The target is a DUF3912 domain-containing protein, or possibly one domain of it: MLNFDITGQKAYVKDGPHRNQIGIIKRDSAENSAKYVIVIDGMDIDIELKDIVLIDVDVRQFHDWCEEQGYL

The binding site spans strands, helices and loops, mixing hydrophobic side chains with polar and charged ones.

The binder is a nanobody, starting as: EVQLVESGGRLVRTGGSLRLSCAASGLTYGNHEMSWFRQAPGKEREVVADIDPSGSETWHADFVKGRFTISRDNAKNTVYLQMNSLKPEDTAVYYCARLEEEGIVGYVHWGQGTQVTVSS

Predicted starting complex, target first:
């Protein structure tokens, strides 16, 4: 019932300038932002969702969330 | 449906060597980026090594560089981690990880883990 969101989830960066790093996903603090950042070593780093994988998620909840977001 | 089974973890002495294997089974799919992670008691899971789908590009964390080598045999759907010059701090459960895509953002499919214990 509660909306799952990737915010607060651990992610592994598989591509891009921060490849091979792990951090915590958080919403960008900018007003009306639909973007996400990853927190690595206490720093908020802009990311593309295509460049990360989630490492501690329930696969069914994650799949359902992706359907709701239109990310499938 | 896809299962990842790690094997080869055991007790070894400091300075010893060990080879871990991760066999993928289940439905046929293309090759995927694969990684080894490890988790020591009371610590967060950390990435050890990564290998691209073809096996031509690899990455190793600084704390294992020069000691561990990731490789793969795509004909056998198997990924390996050769571990040399083992230290007590390498003691952990080692997990095979397959990086899965789910549309725009992906997730990791985990194996069950294999315990590596390095004694002084």
């Amino acid at each position: 019932m509660l909306n799952f969101d990737i915010t607060g989830q651990k992610a592994y960066v598989k591509d891009g300038p921060h490849r091979n790093q792990i951090g915590i996903i958080k919403r960008d603090s900018a007003e009306n932002s639909a973007k996400y950042v990853i927190v690595i070593d206490g720093m908020d780093i802009d990311i593309e969702l295509k460049d990360i994988v989630l490492i501690d998620v329930d696969v069914r909840q994650f799949h359902d969330w992706c359907e709701e977001q239109g990310y499938l | 449906e896809v299962q990842l089974v790690e094997s080869g973890g055991r007790l070894v002495r400091t300075g010893g060597s060990l080879r871990l294997s991760c066999a993928a089974s289940g439905l046929t799919y293309g090759n995927h980026e694969m990684s080894w992670f490890r988790q020591a008691p009371g610590k967060e899971r950390e990435v050890v090594a990564d290998i691209d789908p073809s096996g031509s590009e690899t990455w190793h964390a600084d704390f294992v560089k020069g000691r561990f080598t990731i490789s793969r045999d795509n004909a056998k759907n198997t990924v390996y981690l050769q571990m040399n010059s083992l230290k007590p701090e390498d003691t952990a459960v080692y997990y095979c990880a397959r990086l899965e895509e789910e549309g725009i953002v992906g997730y990791v499919h985990w194996g069950q883990g294999t315990q590596v214990t390095v004694s002084s």

Numbering is sequential along each chain, not by an antibody scheme. All structures and outcomes here are computed rather than measured. Each trial changes binder residues in the template, the best design so far. Positions 31 and 33 lie in the binder's CDR1 loop, 50 to 59 in CDR2, and 99 to 108 in CDR3.

What follows from changing Ile104 to Gly, Tyr107 to Phe and Val108 to Ala? On the target, Ile104 touches Leu49 and Tyr71, Tyr107 touches Val59 and Phe62, and Val108 lies along Val53 to Ile55.

Result: Predicted affinity is lower. Phe107 reaches more target residues, but Gly104 loses its packing and backbone hydrogen bond with target Tyr71, and Ala108 loses target Val53. Those losses may outweigh the gain.

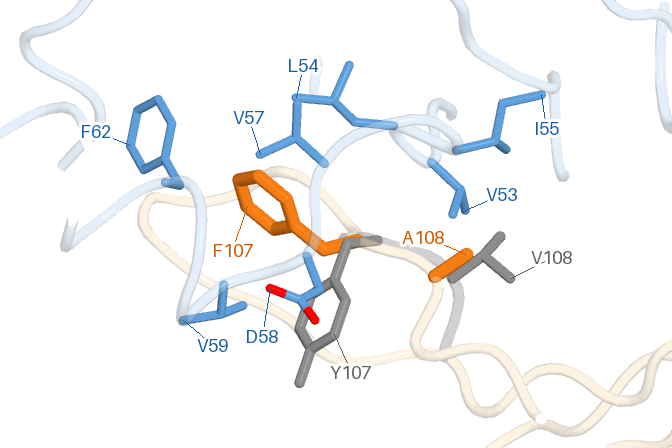
Tyr107 to Phe and Val108 to Ala (old side chains gray, new orange), with target residues including Ile55 and Phe62 in blue. Dashes in these pictures mark polar contacts in a single prediction; a bond that most other predictions lack is treated as absent in the text.

How does Val108 to Thr fare alone? The valine packs against target Val53 and Ile55 and pairs its backbone with target Leu54.

Result: The change is computed to be highly unfavorable, and no reliable pose emerges. A hydroxyl may be costly beside these hydrophobic residues, at least in this template.

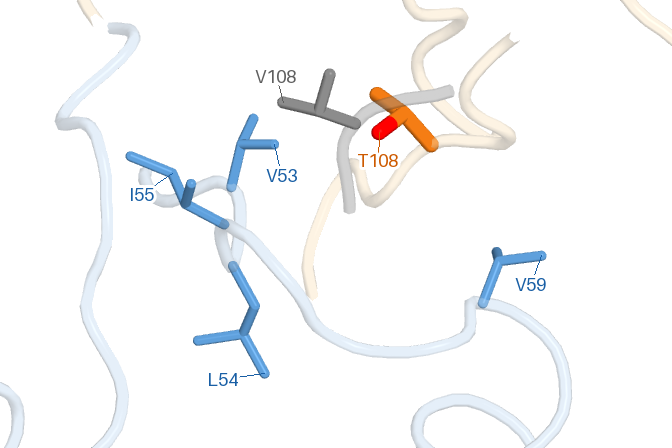
Val108 to Thr, with target Val53, Leu54 and Ile55.

What about Asp50 to Gly? The aspartate hydrogen-bonds to target Tyr12 and forms a salt bridge with target Arg19.

Result: The modelled interaction gets weaker. Gly50 makes no lasting contact, so losing the carboxylate's polar bonds is the likely cause.

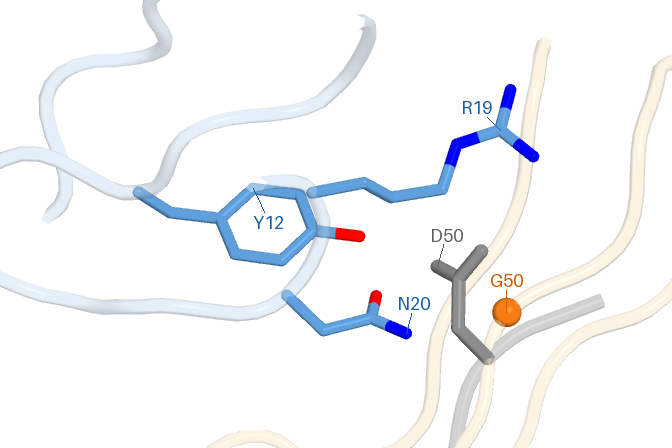
Asp50 to Gly, with target Tyr12, Arg19 and Asn20.

What if Glu33 to Tyr, Glu100 to Ala, Tyr107 to Phe and Val108 to Gly come together? The glutamates only graze the target, while Tyr107 meets its Val59 and Phe62, and Val108 its Val53 to Ile55.

Result: Predicted affinity is much lower. The binder cannot be placed with confidence, so contacts offer no explanation.

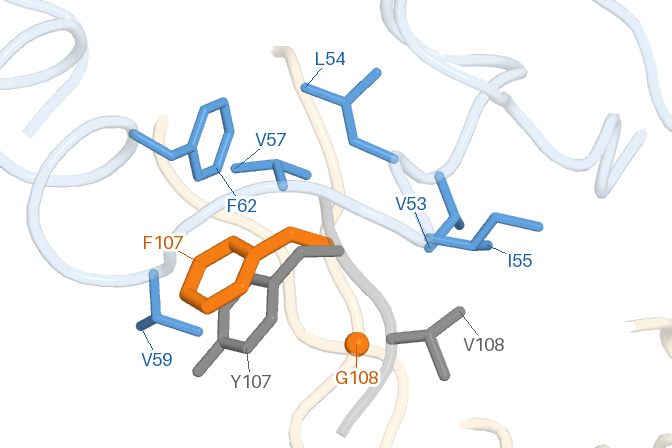
Tyr107 to Phe and Val108 to Gly, with target Val53, Ile55 and Phe62.

How do Glu100 to Val, Glu102 to Leu, Gly106 to Met and Tyr107 to Phe combine? On the target, Glu100 brushes Val53, Glu102 lies against a helix and hydrogen-bonds to His63, Gly106 pairs with the Leu54 backbone, and Tyr107 touches Val59 and Phe62.

Result: Predicted affinity is about the same, and the template stays. Met106 adds packing against target Lys14 and Val53, perhaps offset by lost hydrogen bonds to target His63 and Tyr71.

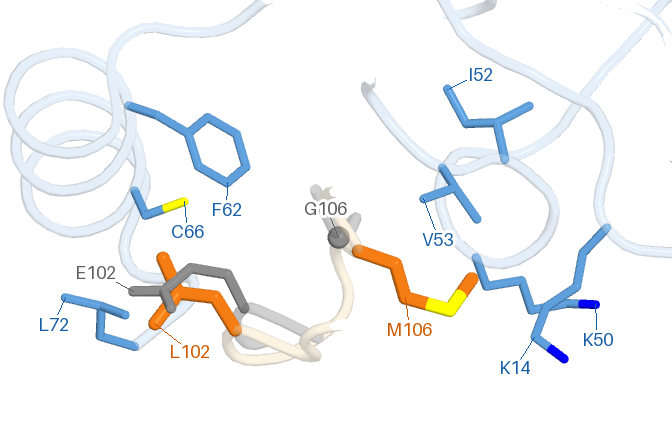
Glu102 to Leu and Gly106 to Met, with target Lys14, Val53 and Phe62.

What does Gly106 to Tyr do alone? The glycine's only contact is its backbone hydrogen bond with target Leu54.

Result: The modelled interface improves, and this design becomes the template. Tyr106 keeps that bond and rests against target Lys14, Lys50 and Val53. Its ring probably covers surface that glycine leaves bare, since even lysines offer nonpolar stems for packing.

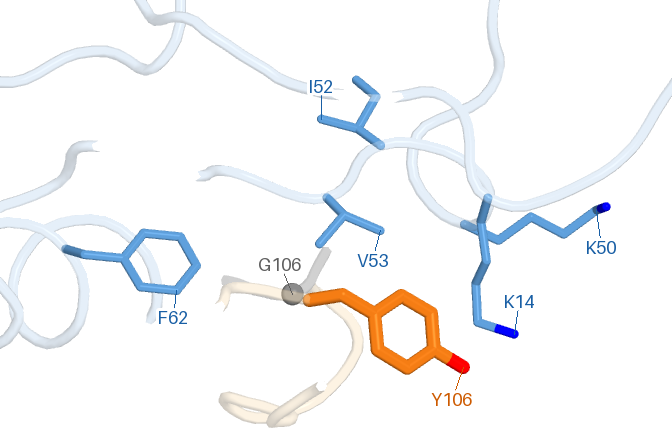
Gly106 to Tyr, with target Lys14, Lys50 and Val53.

What comes of Asn31 to Asp, Val105 to Leu and Tyr107 to Arg? Asn31 has no stable contact, Val105 touches target Leu49, Phe62, Cys66 and Tyr71, and Tyr107 now touches target Leu54 and Phe62.

Result: Predicted affinity is higher, and all three changes carry forward. Leu105 reaches target Ile52, Arg107 adds target Val59, and binder Tyr106 gains a backbone bond to target Ile52. Leucine may fill the hydrophobic pocket better, though no single change can be credited.

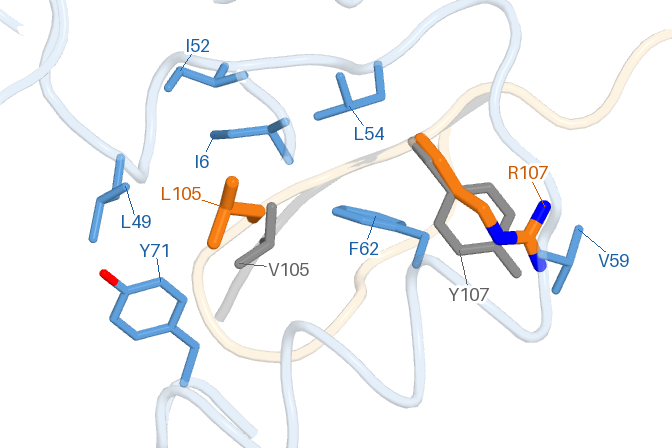
Val105 to Leu and Tyr107 to Arg, with target Ile52, Val59 and Phe62.

How does the template respond to Asp52 to Ser, Glu101 to Arg, Ile104 to Val and Val108 to Thr? The first two make no persistent contact, Ile104 meets target Leu49 and Tyr71, and Val108 meets target Leu54 and Ile55.

Result: The set is predicted to stabilize the complex and joins the template. Contacts at these positions stay the same and do not explain the gain, although shedding negative charge might suit this acidic target. Thr108, damaging alone earlier, is accommodated here, which suggests its effect depends on context.

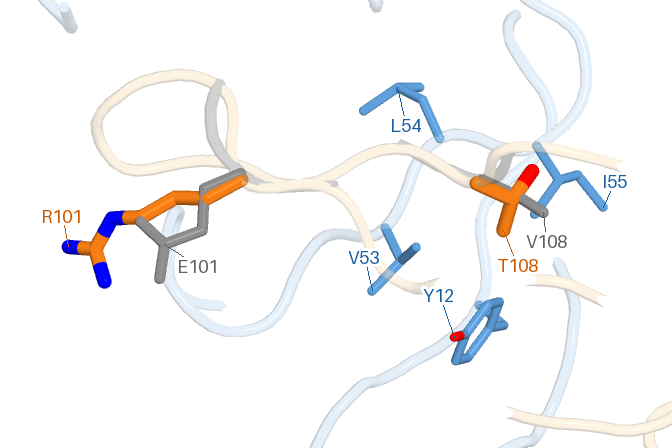
Val108 to Thr and Glu101 to Arg, with target Val53, Leu54 and Ile55.

What happens with Glu33 to Phe, Trp59 to His, Tyr106 to Ile and Arg107 to Tyr? On the target, Glu33 skims Tyr12 and Lys14; Trp59 covers Arg19 and Asn20; Tyr106 covers Lys14, Lys50 and Val53; and Arg107 touches Leu54, Val59 and Phe62.

Result: The modelled interaction gets far weaker, with no dependable pose. Removing two large interface rings is one possible cause.

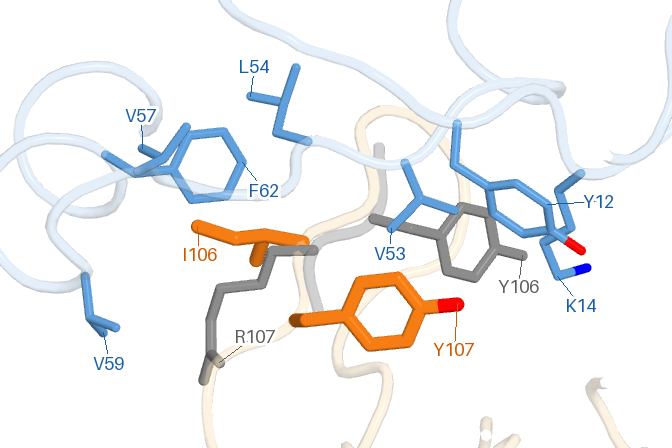
Tyr106 to Ile and Arg107 to Tyr, with target Lys14, Val53 and Phe62.

And Trp59 to Thr, Leu99 to Phe, Leu105 to Val and Thr108 to Leu? On the target, Trp59 meets Arg19 and Asn20, Leu99 meets Lys14 and Val53, and Thr108 meets Leu54 and Ile55. Leu105 occupies the target pocket of Leu49, Ile52, Phe62, Trp65 and Tyr71.

Result: The modelled interface deteriorates sharply. Thr59 loses target Asn20, and Val105 loses target Ile52 and Trp65. Both smaller side chains may contribute.

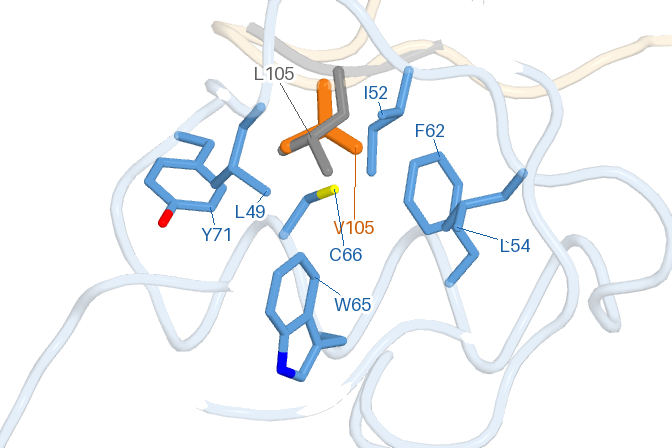
Leu105 to Val, with target Ile52, Phe62 and Trp65.

What is the effect of Arg107 to Trp? The arginine lies against target Leu54, Val59 and Phe62.

Result: This is computed to be unfavorable. Tryptophan touches the same three residues, so the contacts leave the reason open. Arginine's charge or flexibility may matter.

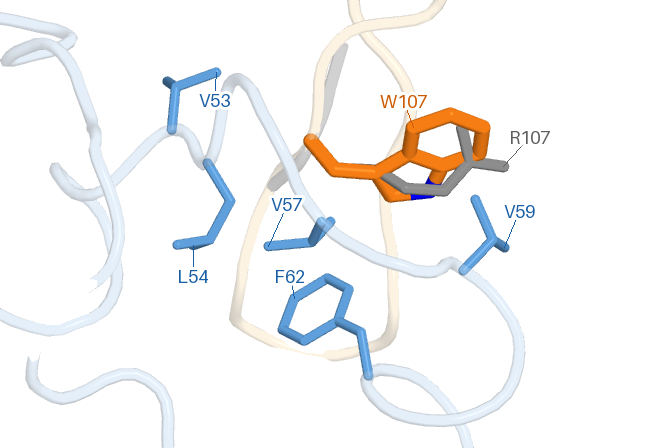
Arg107 to Trp, with target Leu54, Val59 and Phe62.

Where do Asp50 to Glu, Val104 to Met, Leu105 to Phe and Tyr106 to Val lead? On the target, Asp50 bonds to Arg19 and Asn20, Val104 touches Leu49 and Tyr71, Leu105 sits in the pocket, and Tyr106 covers Lys14, Lys50 and Val53.

Result: Predicted affinity is far lower. Phe105 touches more residues, but Glu50 lacks the salt bridge, and Val106 loses both target lysines and the backbone bond to target Ile52. These losses plausibly dominate.

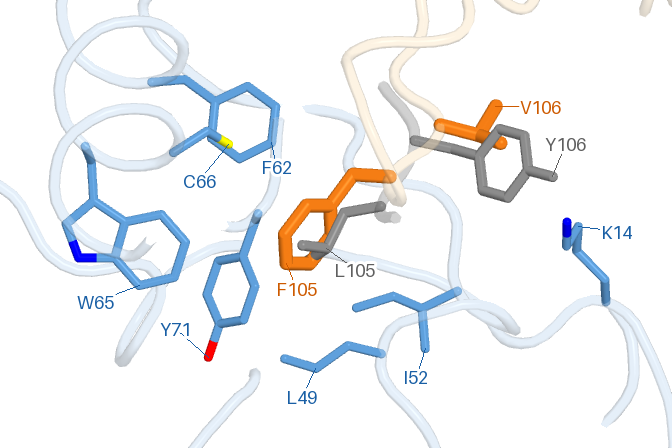
Leu105 to Phe and Tyr106 to Val, with target Lys14, Ile52 and Phe62.

What does Trp59 to Thr do by itself? The tryptophan rests on target Arg19 and Asn20.

Result: It is predicted to destabilize the complex greatly. Thr59 retains only target Arg19, and binder Asp50 loses its salt bridge to that residue. The broad ring probably both covers this patch and supports the neighboring charge pair.

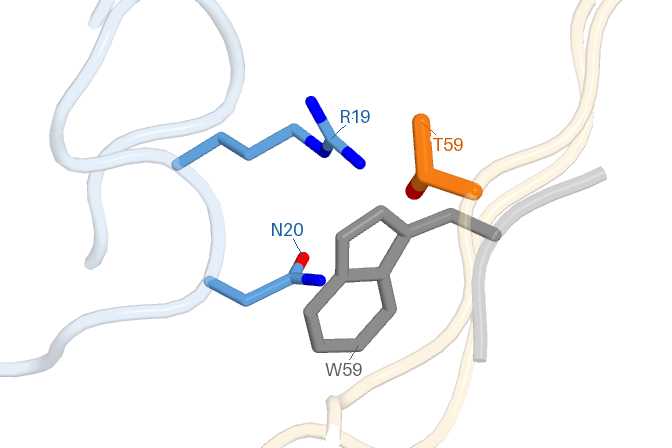
Trp59 to Thr, with target Arg19 and Asn20.

How does Leu105 to Ile compare? The leucine contacts target Leu49, Ile52, Phe62, Trp65 and Tyr71.

Result: The modelled interaction gets weaker, although isoleucine has the same partners. Branching next to the backbone may fit less comfortably, but the contacts do not show this.

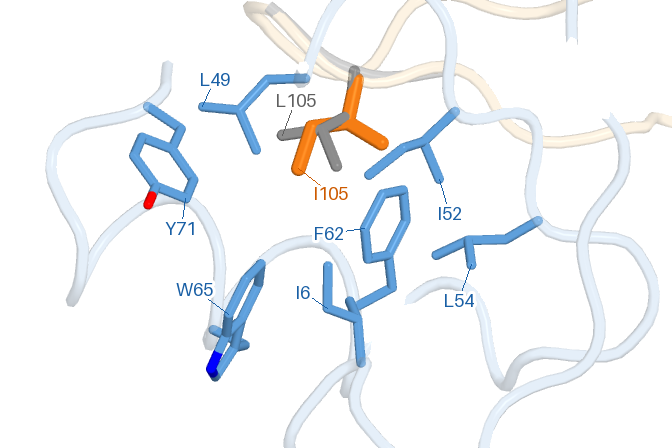
Leu105 to Ile, with target Leu49, Ile52 and Phe62.

What about Glu102 to Leu, Leu105 to Val, Tyr106 to Ser and Arg107 to Phe? On the target, Glu102 hydrogen-bonds to His63; Leu105 fills the pocket; Tyr106 covers Lys14, Lys50 and Val53; and Arg107 meets Leu54, Val59 and Phe62.

Result: The combination is computed to be strongly unfavorable. Leu102 cannot make the side-chain hydrogen bond, Val105 loses target Ile52 and Trp65, and Ser106 reaches neither lysine. Thinner packing is a likely contributor.

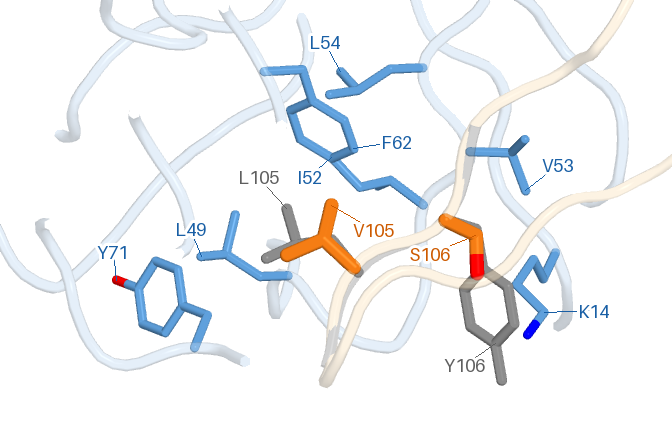
Leu105 to Val and Tyr106 to Ser, with target Lys14, Ile52 and Val53.

How do Asp50 to Tyr, Leu105 to Phe and Thr108 to Val fare? Asp50 bonds to target Arg19 and Asn20, Leu105 occupies the pocket, and Thr108 lies along target Leu54 and Ile55.

Result: The modelled interface deteriorates severely. Tyr50 merely leans on target Arg19, and binder Trp59 loses touch with that residue. Disruption of this polar patch may be responsible, or Phe105 may crowd the pocket.

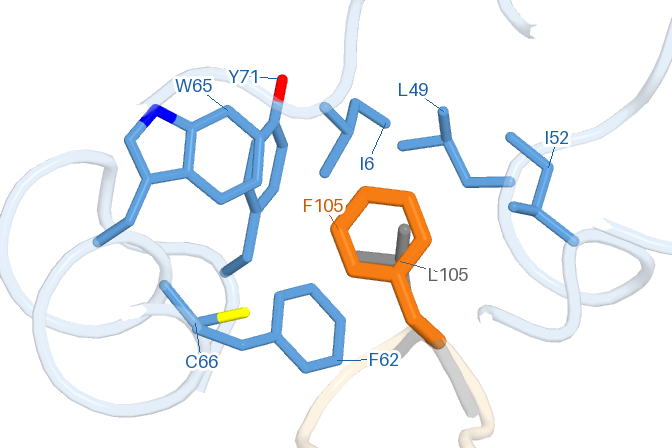
Leu105 to Phe, with target Ile6, Phe62 and Trp65.

What follows from Leu105 to Met? The leucine sits among target Leu49, Ile52, Phe62, Trp65 and Tyr71.

Result: Predicted affinity is essentially unchanged, so the template keeps leucine. Methionine reaches the same residues, probably because its flexible, nonpolar chain adapts to the same space.

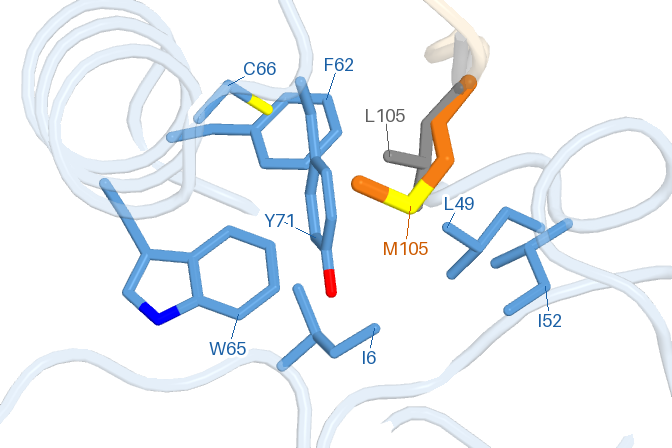
Leu105 to Met, with target Ile52, Trp65 and Tyr71.

What if Glu33 to Leu, Asp50 to Thr, Leu99 to Asp and Tyr106 to Met are combined? On the target, Glu33 grazes Tyr12 and Lys14, Asp50 bonds to Arg19 and Asn20, and Leu99 and Tyr106 share Lys14 and Val53.

Result: The modelled interaction gets much weaker, and no trustworthy pose is found. Removing the salt-bridging aspartate and placing a charge beside target Val53 are both possible causes.

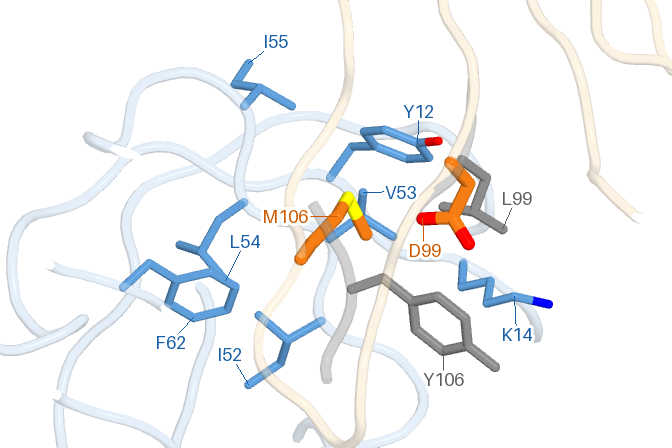
Tyr106 to Met and Leu99 to Asp, laid onto the template's pose, with target Tyr12, Lys14 and Val53.

The best design carries Asn31 to Asp, Asp52 to Ser, Glu101 to Arg, Ile104 to Val, Val105 to Leu, Gly106 to Tyr, Tyr107 to Arg and Val108 to Thr. Its predicted affinity is far higher than the starting design's, and its interface is modelled with confidence.

Its sequence is: EVQLVESGGRLVRTGGSLRLSCAASGLTYGDHEMSWFRQAPGKEREVVADISPSGSETWHADFVKGRFTISRDNAKNTVYLQMNSLKPEDTAVYYCARLEREGVLYRTHWGQGTQVTVSS

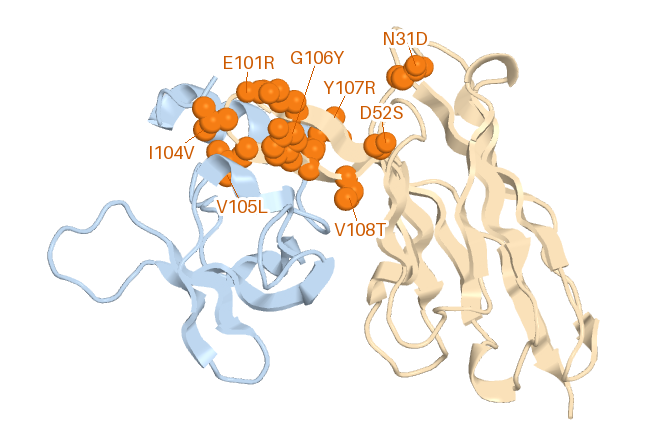
The final complex, with the target pale blue, the binder pale orange and side chains that differ from the start as orange spheres.

Against this target, the predictions favor a CDR3 whose backbone pairs with target Ile52, Leu54 and Tyr71 while its side chains cover the nearby nonpolar surface. Tyrosine at binder position 106 is the only gain isolated to one change. Position 105 suits leucine or methionine over isoleucine, and 107 suits arginine over tryptophan. In CDR2, the predictions favor acidic Asp50 and aromatic Trp59 together against target Arg19 and Asn20. Untested framework residues Phe37, Glu44, Val47 and Trp110 complete the binder's modelled interface, alongside its CDR3 residues Leu99 and Glu102.

The predictions argue against stripping the side chain from binder position 50 or shrinking Trp59. Phenylalanine at 105 and smaller replacements for Tyr106 also look unfavorable, though only in combined trials. Threonine at 108 calls for caution, because its computed effect appears to depend on the rest of the binder.